# Tuning a minibinder against a DUF385 domain-containing protein

The target is a DUF385 domain-containing protein, and the sequence used here may cover just one domain. Its binding site is built largely from loops, with contributions from nearby strands and a helix.

Target sequence: MQTPSVLKLRDIFSRKGYAWMNFHIVGIRSTANEKNKFDDFIGIVDGENVYWFNCTTNAGRHWLLNLMNPKGCAVLKPNQYINAYKIGLHQGKYKALVQYAPIEVYRDNNKNEIAEEIGVVDKGLFGINIHRANPNATSSLIEKWSAGCQVINNPVQFENFMNRIQSSGMNYFTYTLLKESEL

The starting minibinder, 64 residues long: MKLKLVIDGKTINVDDFKPKSKTLEGLYKAFRKRLKEKEGLSEEDIEELDVNEAVFEYFQELKQ

In silico complex, binder last:
Amino acid sequence: MQTPSVLKLRDIFSRKGYAWMNFHIVGIRSTANEKNKFDDFIGIVDGENVYWFNCTTNAGRHWLLNLMNPKGCAVLKPNQYINAYKIGLHQGKYKALVQYAPIEVYRDNNKNEIAEEIGVVDKGLFGINIHRANPNATSSLIEKWSAGCQVINNPVQFENFMNRIQSSGMNYFTYTLLKESEL
Amino acid sequence: MKLKLVIDGKTINVDDFKPKSKTLEGLYKAFRKRLKEKEGLSEEDIEELDVNEAVFEYFQELKQ
């Protein structure tokens, strides 16, 4: 996947009727359908710049096969979630972006190894955060790191991501999830 | 909790999870302690677990 420029993003946001802000977060869910892999991107738009980080926007194999919620595993629905995130403690342990306002998830109950945008759409507070995987090495497999959270798998990239978030001086953050097919 | 937790082929019963904390942070800390002490999981195992939804559902039930 080639990550889009700020100008490309503004064009996409205009076509989709999404709000544009000076500082906001954009995820891109890849059409690469490799199970259990960090094949997505999350970016920070800051004025005329965008900074991209490797991530997954999907649950890993473990949770897709071993449903925590009997309605299905959470798959964040591509949409704009205005001010839905704030700086907080991921699982009470380290600073990350934690879900602050309701979001929408597909409840994928296919029980296969691939996160899919299928099933009923559930709206609420589910603890779908933006956080890291292994703090000491780049993770190659999602596994249990995400049950629907947006996860940056390189710990240095996650540190850089959070440094930009913290340096913004903002209290709440908008996250927009796009599909690669919309680029 | 009504959520199911299966970790490495083992179903973990959380029906007896009754922490004293009323804050989300305290609930996460209590749940990690429960997994470590009762289920024998290492810190490395626990760090990998994205169990946010389970703890968040418990937290929301306390508010009702």

Each variant mutates the running best and is compared with it. All structures and binding effects are computed rather than measured.

## 1. E48F and F56L

Binder E48 rests against target W145, their backbones hydrogen-bonded, while binder F56 covers target L125, F126 and G127. Under these mutations, the predicted interface becomes far weaker. No reliable pose emerges, so contacts cannot show which mutation is responsible.

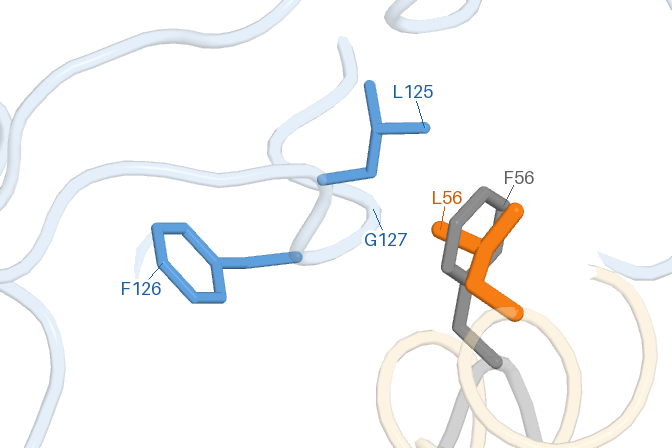
F56L beside target L125, F126 and G127, with the old side chain gray, the new one orange and target residues blue. In every panel, a dashed line is a polar contact in that particular model; some don't hold up in repeat predictions, and the text doesn't count them.

## 2. V6I and E53F

Binder V6 contacts target H62 and N66. Binder E53 hydrogen-bonds to target N69, forms a salt bridge with R107 and touches F126. With both mutations in place, predicted binding falls sharply.

I6 keeps valine's contacts. F53 finds new neighbors, including target A74 and I128, but loses the polar links, which is the likelier cost.

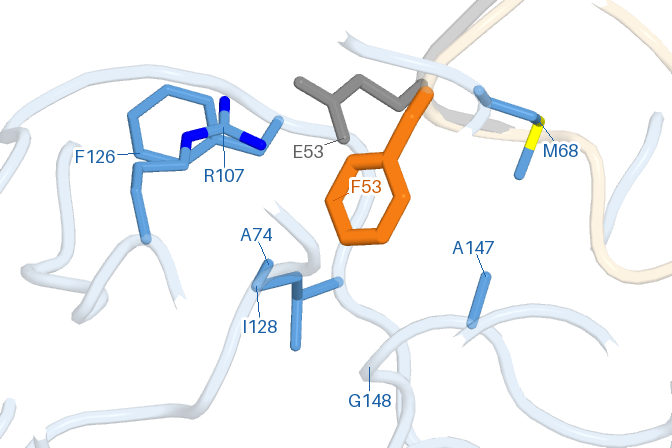
E53F among target residues including A74, R107, F126 and I128.

## 3. R34Y and V51I

Binder R34, in helix 1, has no lasting target contact, and loop residue V51 leans on target W63. With this pair, the binder is predicted to hold the target more firmly, and both mutations carry forward.

Y34 also makes no steady contact. The I51 backbone bonds to target Q91, and binder Q60 to the backbone of target L125. The binder may sit better overall, though neither mutation can be credited alone.

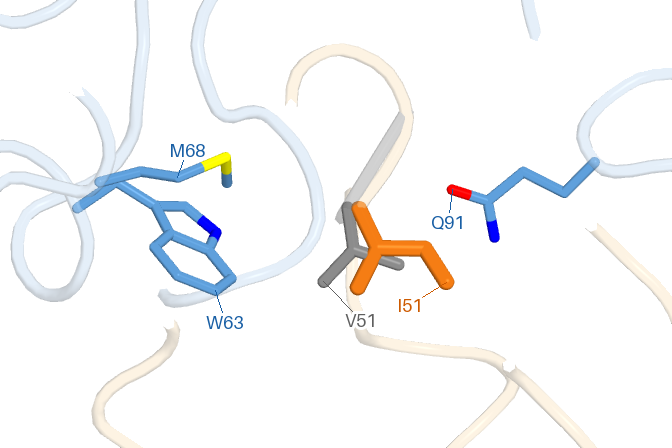
V51I with target W63, M68 and Q91.

## 4. E48M

Binder E48, in helix 2, lies against target K144 and W145. For E48M, the predicted binding verdict is unfavorable. Methionine keeps the W145 contacts but loses K144, suggesting that a nonpolar side chain suits this spot less well.

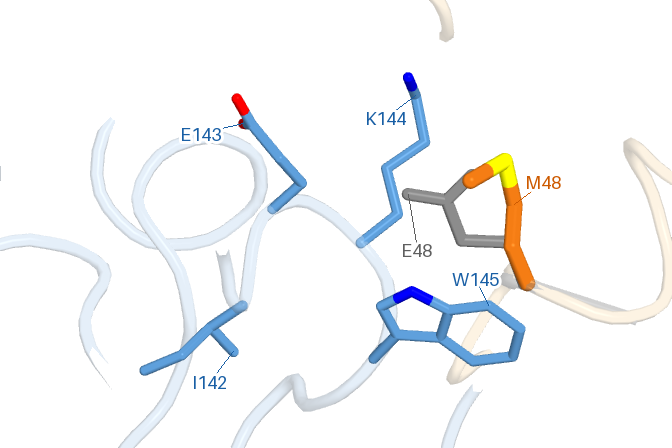
E48M alongside target I142, E143, K144 and W145.

## 5. N52M and F56H

In binder helix 3, N52 touches target Q91 and bonds to the G127 backbone, while F56 spans target L125 to G127. These mutations are predicted to weaken binding greatly. M52 loses the hydrogen bond, which its side chain cannot donate, and H56 loses L125. Either loss could matter.

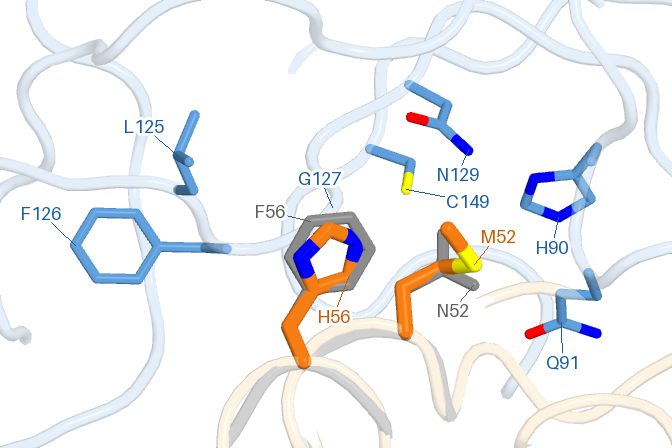
N52M and F56H near target H90, Q91 and L125 to G127.

## 6. A54I

Binder A54, in helix 3, only grazes target M68. The predicted effect on binding, judged against the running best, is an improvement, so A54I stays. Isoleucine settles against M68, and that added hydrophobic contact plausibly helps. Binder D8 also regains a salt bridge with target K144.

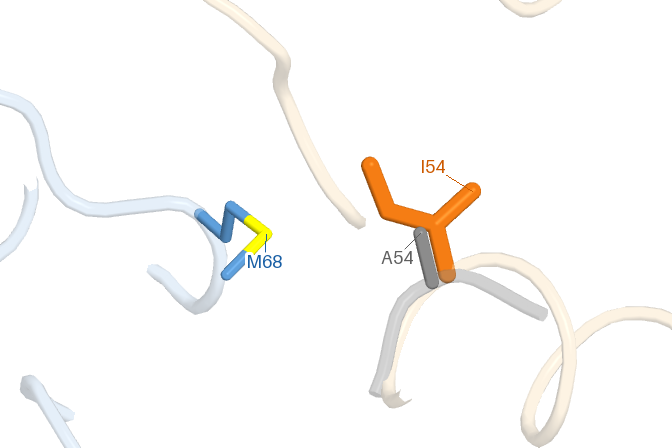
A54I next to target M68.

## 7. K4S

Binder loop residue K4 pairs its backbone with that of target M68. Under K4S, the modelled interface becomes weaker. The backbone bond survives, and although contacts shift around binder positions 50 to 52, they offer no clear explanation.

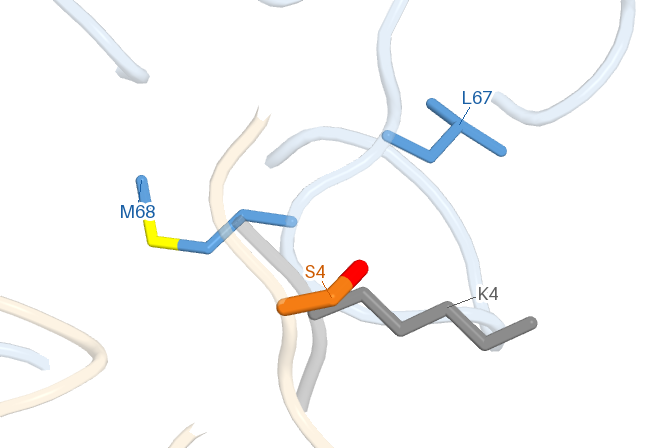
K4S beside target L67 and M68.

## 8. L5E

Binder L5, in the same loop, rests on target W63. With L5E in place, predicted binding falls steeply. E5 merely brushes target N66, and binder L3 and K4 lose their hold on target M68. A charge on this hydrophobic patch probably dislodges the loop.

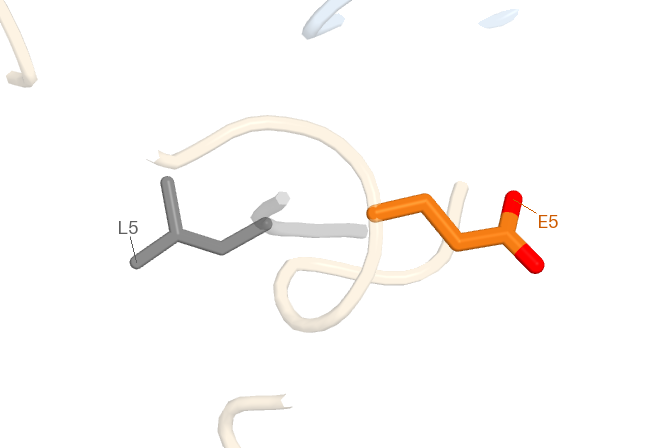
L5E, with the old binder overlaid on the new pose and no target residue near enough to draw.

## 9. I54F and F56V

Binder I54 sits against target M68, and binder F56 against target L125 to G127. With these mutations, the binder is expected to grip more firmly, and both join the running best.

F54 only skims M68, while V56 keeps L125 and F126. Elsewhere, binder L5 gains target M68 and binder E25 gains target G92. Redistributing bulk along helix 3 may improve the overall fit, but the individual contributions are unknown.

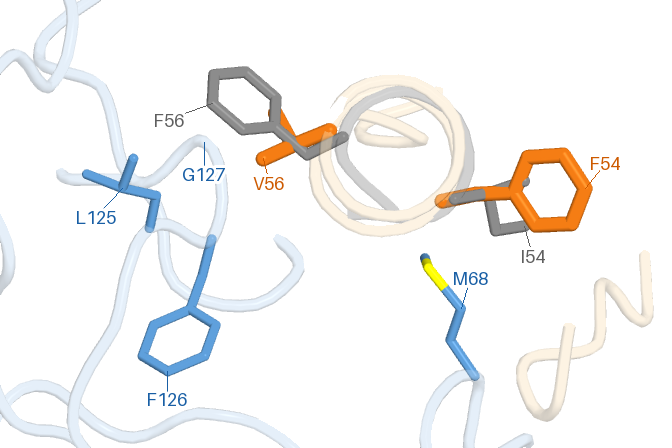
I54F and F56V with target M68, L125, F126 and G127.

## 10. E48R

Binder E48 still contacts target K144 and W145. For E48R, the computed verdict is neutral, and the running best stands. Arginine preserves the W145 contacts. Since methionine fares worse, the position may prefer a long hydrophilic side chain of either charge.

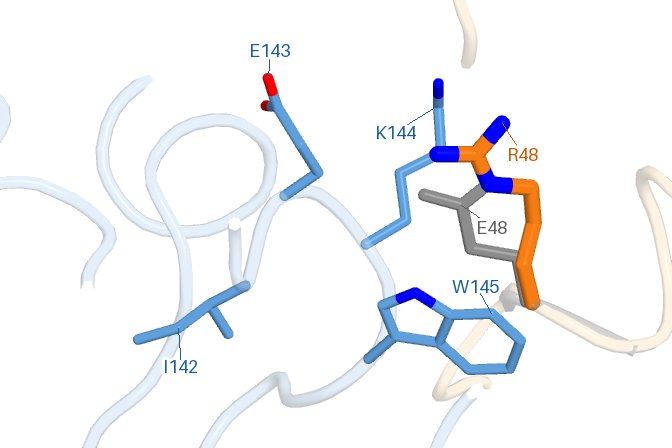
E48R alongside target I142 to W145.

## 11. Y28M

Binder Y28, in helix 1, lies against target Q91. Y28M is predicted to weaken binding. Methionine still reaches Q91, but binder N52 loses its hydrogen bond to that residue. The ring may help hold Q91 in position.

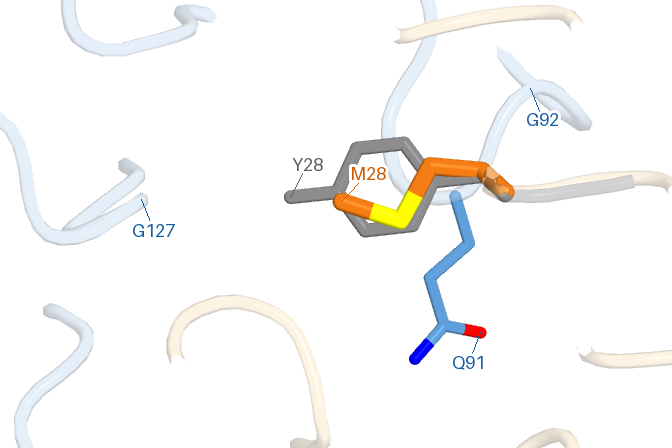
Y28M with target Q91, G92 and G127.

## 12. E47D and E48K

In binder helix 2, E47 forms a salt bridge with target K93, and both E47 and E48 touch target W145. Against the running best, the predicted effect is neutral, and neither mutation is kept. D47 retains the salt bridge and K48 the backbone bond to W145, which may be all this spot needs from two hydrophilic residues.

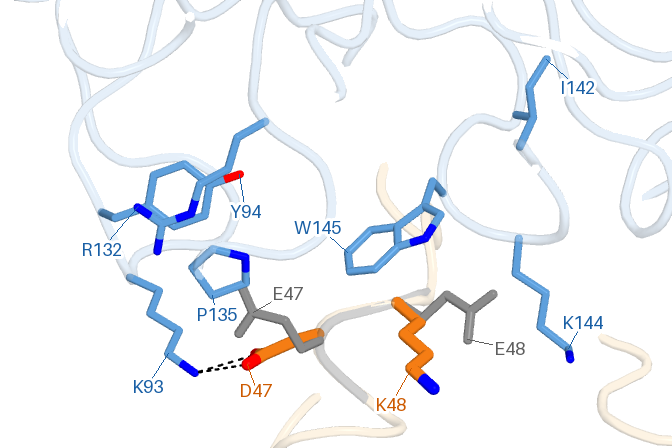
E47D and E48K near target K93, R132, K144 and W145.

## 13. L49M and Q60E

Binder loop residue L49 contacts target Q91 and K144, while binder Q60, in helix 3, bonds to the target's L125 backbone. Under this pair, the predicted interface weakens.

M49 keeps leucine's contacts, whereas E60 touches L125 without the bond. Glutamate lacks glutamine's hydrogen-bond donor, a plausible cause, though L49M may contribute.

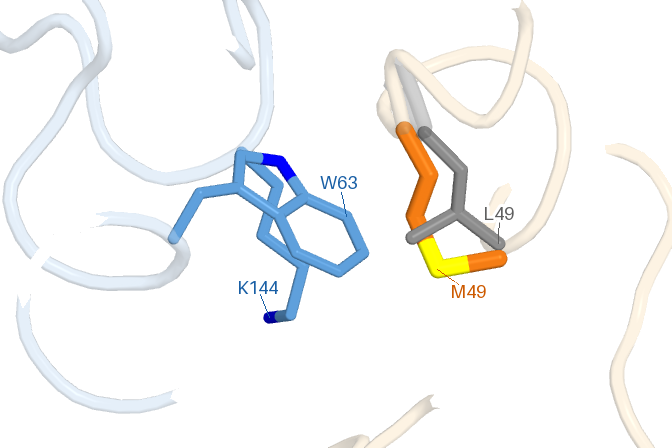
L49M with target W63 and K144.

## 14. L3Q and Y28N

Binder loop residue L3 touches target M68 and N69, and binder Y28 meets target Q91. With both mutations in place, computed binding falls. Q3 hardly reaches M68, while N28 contacts Q91 and G92. Losing hydrophobic bulk at either position could be responsible.

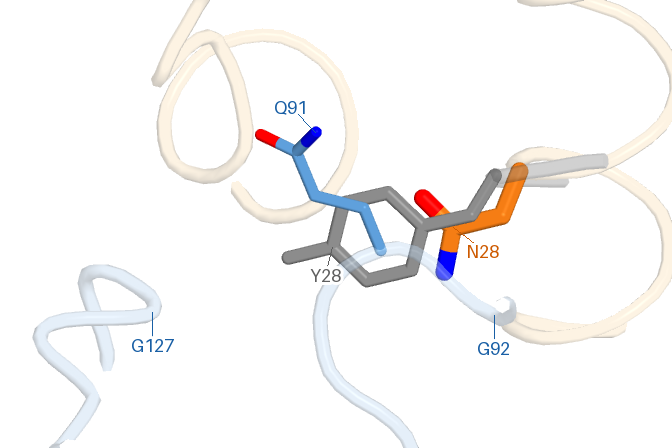
Y28N beside target Q91, G92 and G127.

## 15. E25W and I46H

Binder E25, in helix 1, lies against target L89 and G92, and binder I46, in helix 2, grazes target Q91. With these mutations, the binder is predicted to hold less firmly. Both positions keep their partners, so the cost may be indirect: binder E47 loses its salt bridge with target K93, and binder N52 its bond to Q91.

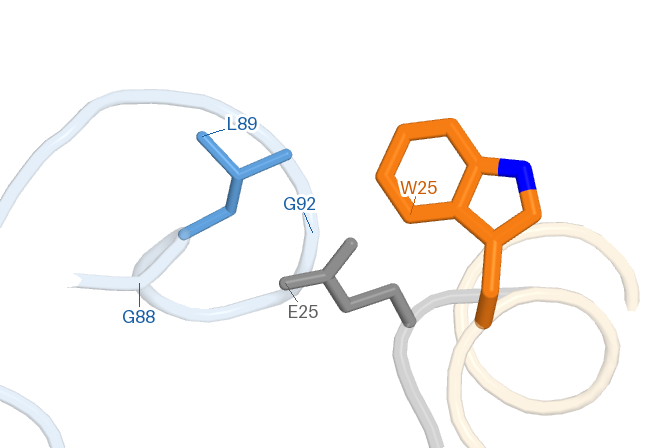
E25W with target G88, L89 and G92.

## 16. E48T and L49N

Binder E48 pairs its backbone with target W145, and binder L49 contacts target Q91 and K144. Here the predicted verdict is strongly unfavorable. N49 keeps those partners and adds target W63, but T48 loses the backbone bond. Branched threonine or polar asparagine may distort this stretch of the binder.

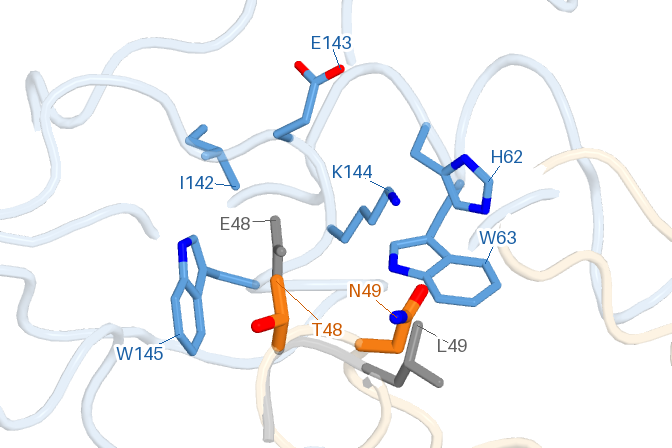
E48T and L49N near target H62, W63, K144 and W145.

## 17. E53S and F54P

Binder E53 links to target N69, R107 and F126, while binder F54 skims target M68. The pair is expected to weaken binding greatly. S53 bonds to the F126 backbone but loses N69 and R107. P54 contacts M68, yet proline may strain helix 3, compounding the lost polar links.

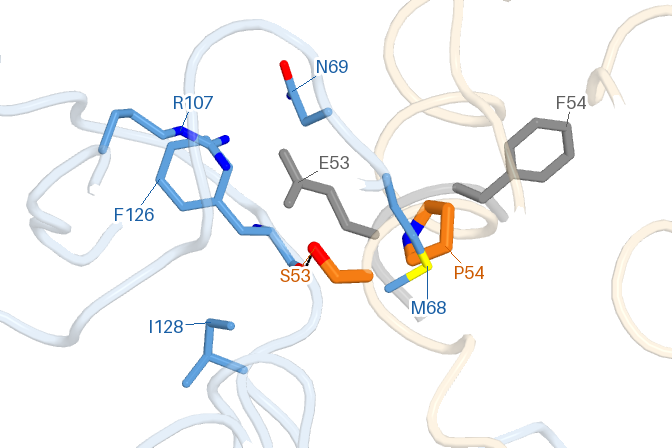
E53S and F54P with target M68, N69, R107, F126 and I128.

## 18. N52Y

Binder N52 hydrogen-bonds to target Q91 and the G127 backbone. The modelled effect on binding, against the running best, is a large reduction. Tyrosine touches target H90, Q91, G127 and N129 but makes neither bond. Extra bulk appears a poor substitute for a well-placed amide.

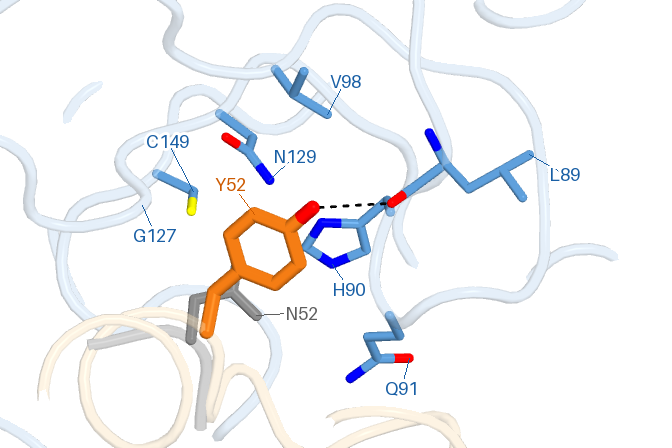
N52Y among target residues including H90, Q91, G127 and N129.

## What this target wants from a binder

The best design is variant 9, carrying R34Y, V51I, A54F and F56V relative to the start. Its predicted binding is far better than the starting design's, and its interface is modelled with confidence.

Final sequence: MKLKLVIDGKTINVDDFKPKSKTLEGLYKAFRKYLKEKEGLSEEDIEELDINEFVVEYFQELKQ

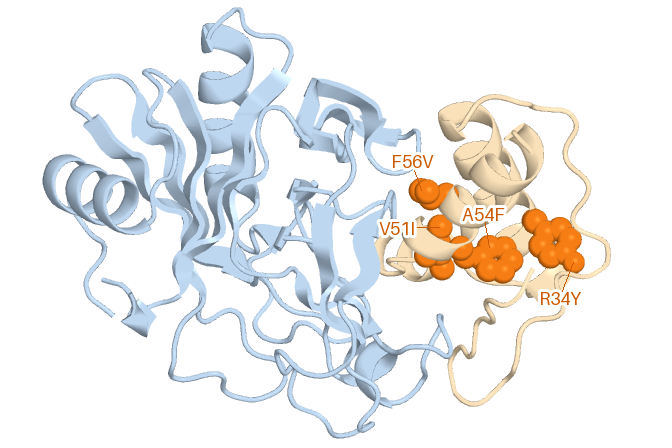
The final complex, with the target pale blue, the binder pale orange and side chains that differ from the start as orange spheres.

The predictions favor a polar center: asparagine at binder position 52 for target Q91 and G127, and probably glutamate at 53 for target N69 and R107. Binder positions 48 and 50 pair their backbones with target W145 and K144. Position 48 does best with a long charged residue, beside an acid at 47 for target K93.

Around that center, they favor hydrophobic contact. Binder L3, L5 and I51 cover the target's W63 and M68 patch, and binder Y28 rests against target Q91. Binder position 54 benefits from more hydrophobic bulk than alanine, with F54 doing best in combination with V56. Binder Q60 adds a hydrogen bond to the target's L125 backbone.

The changes to avoid, by these predictions, are a negative charge at binder position 5, serine at 4, methionine at 28 or 48, and trading the hydrogen bonds of 52 or 53 for bulk. Proline in helix 3 is also suspect, though it appears only alongside another mutation.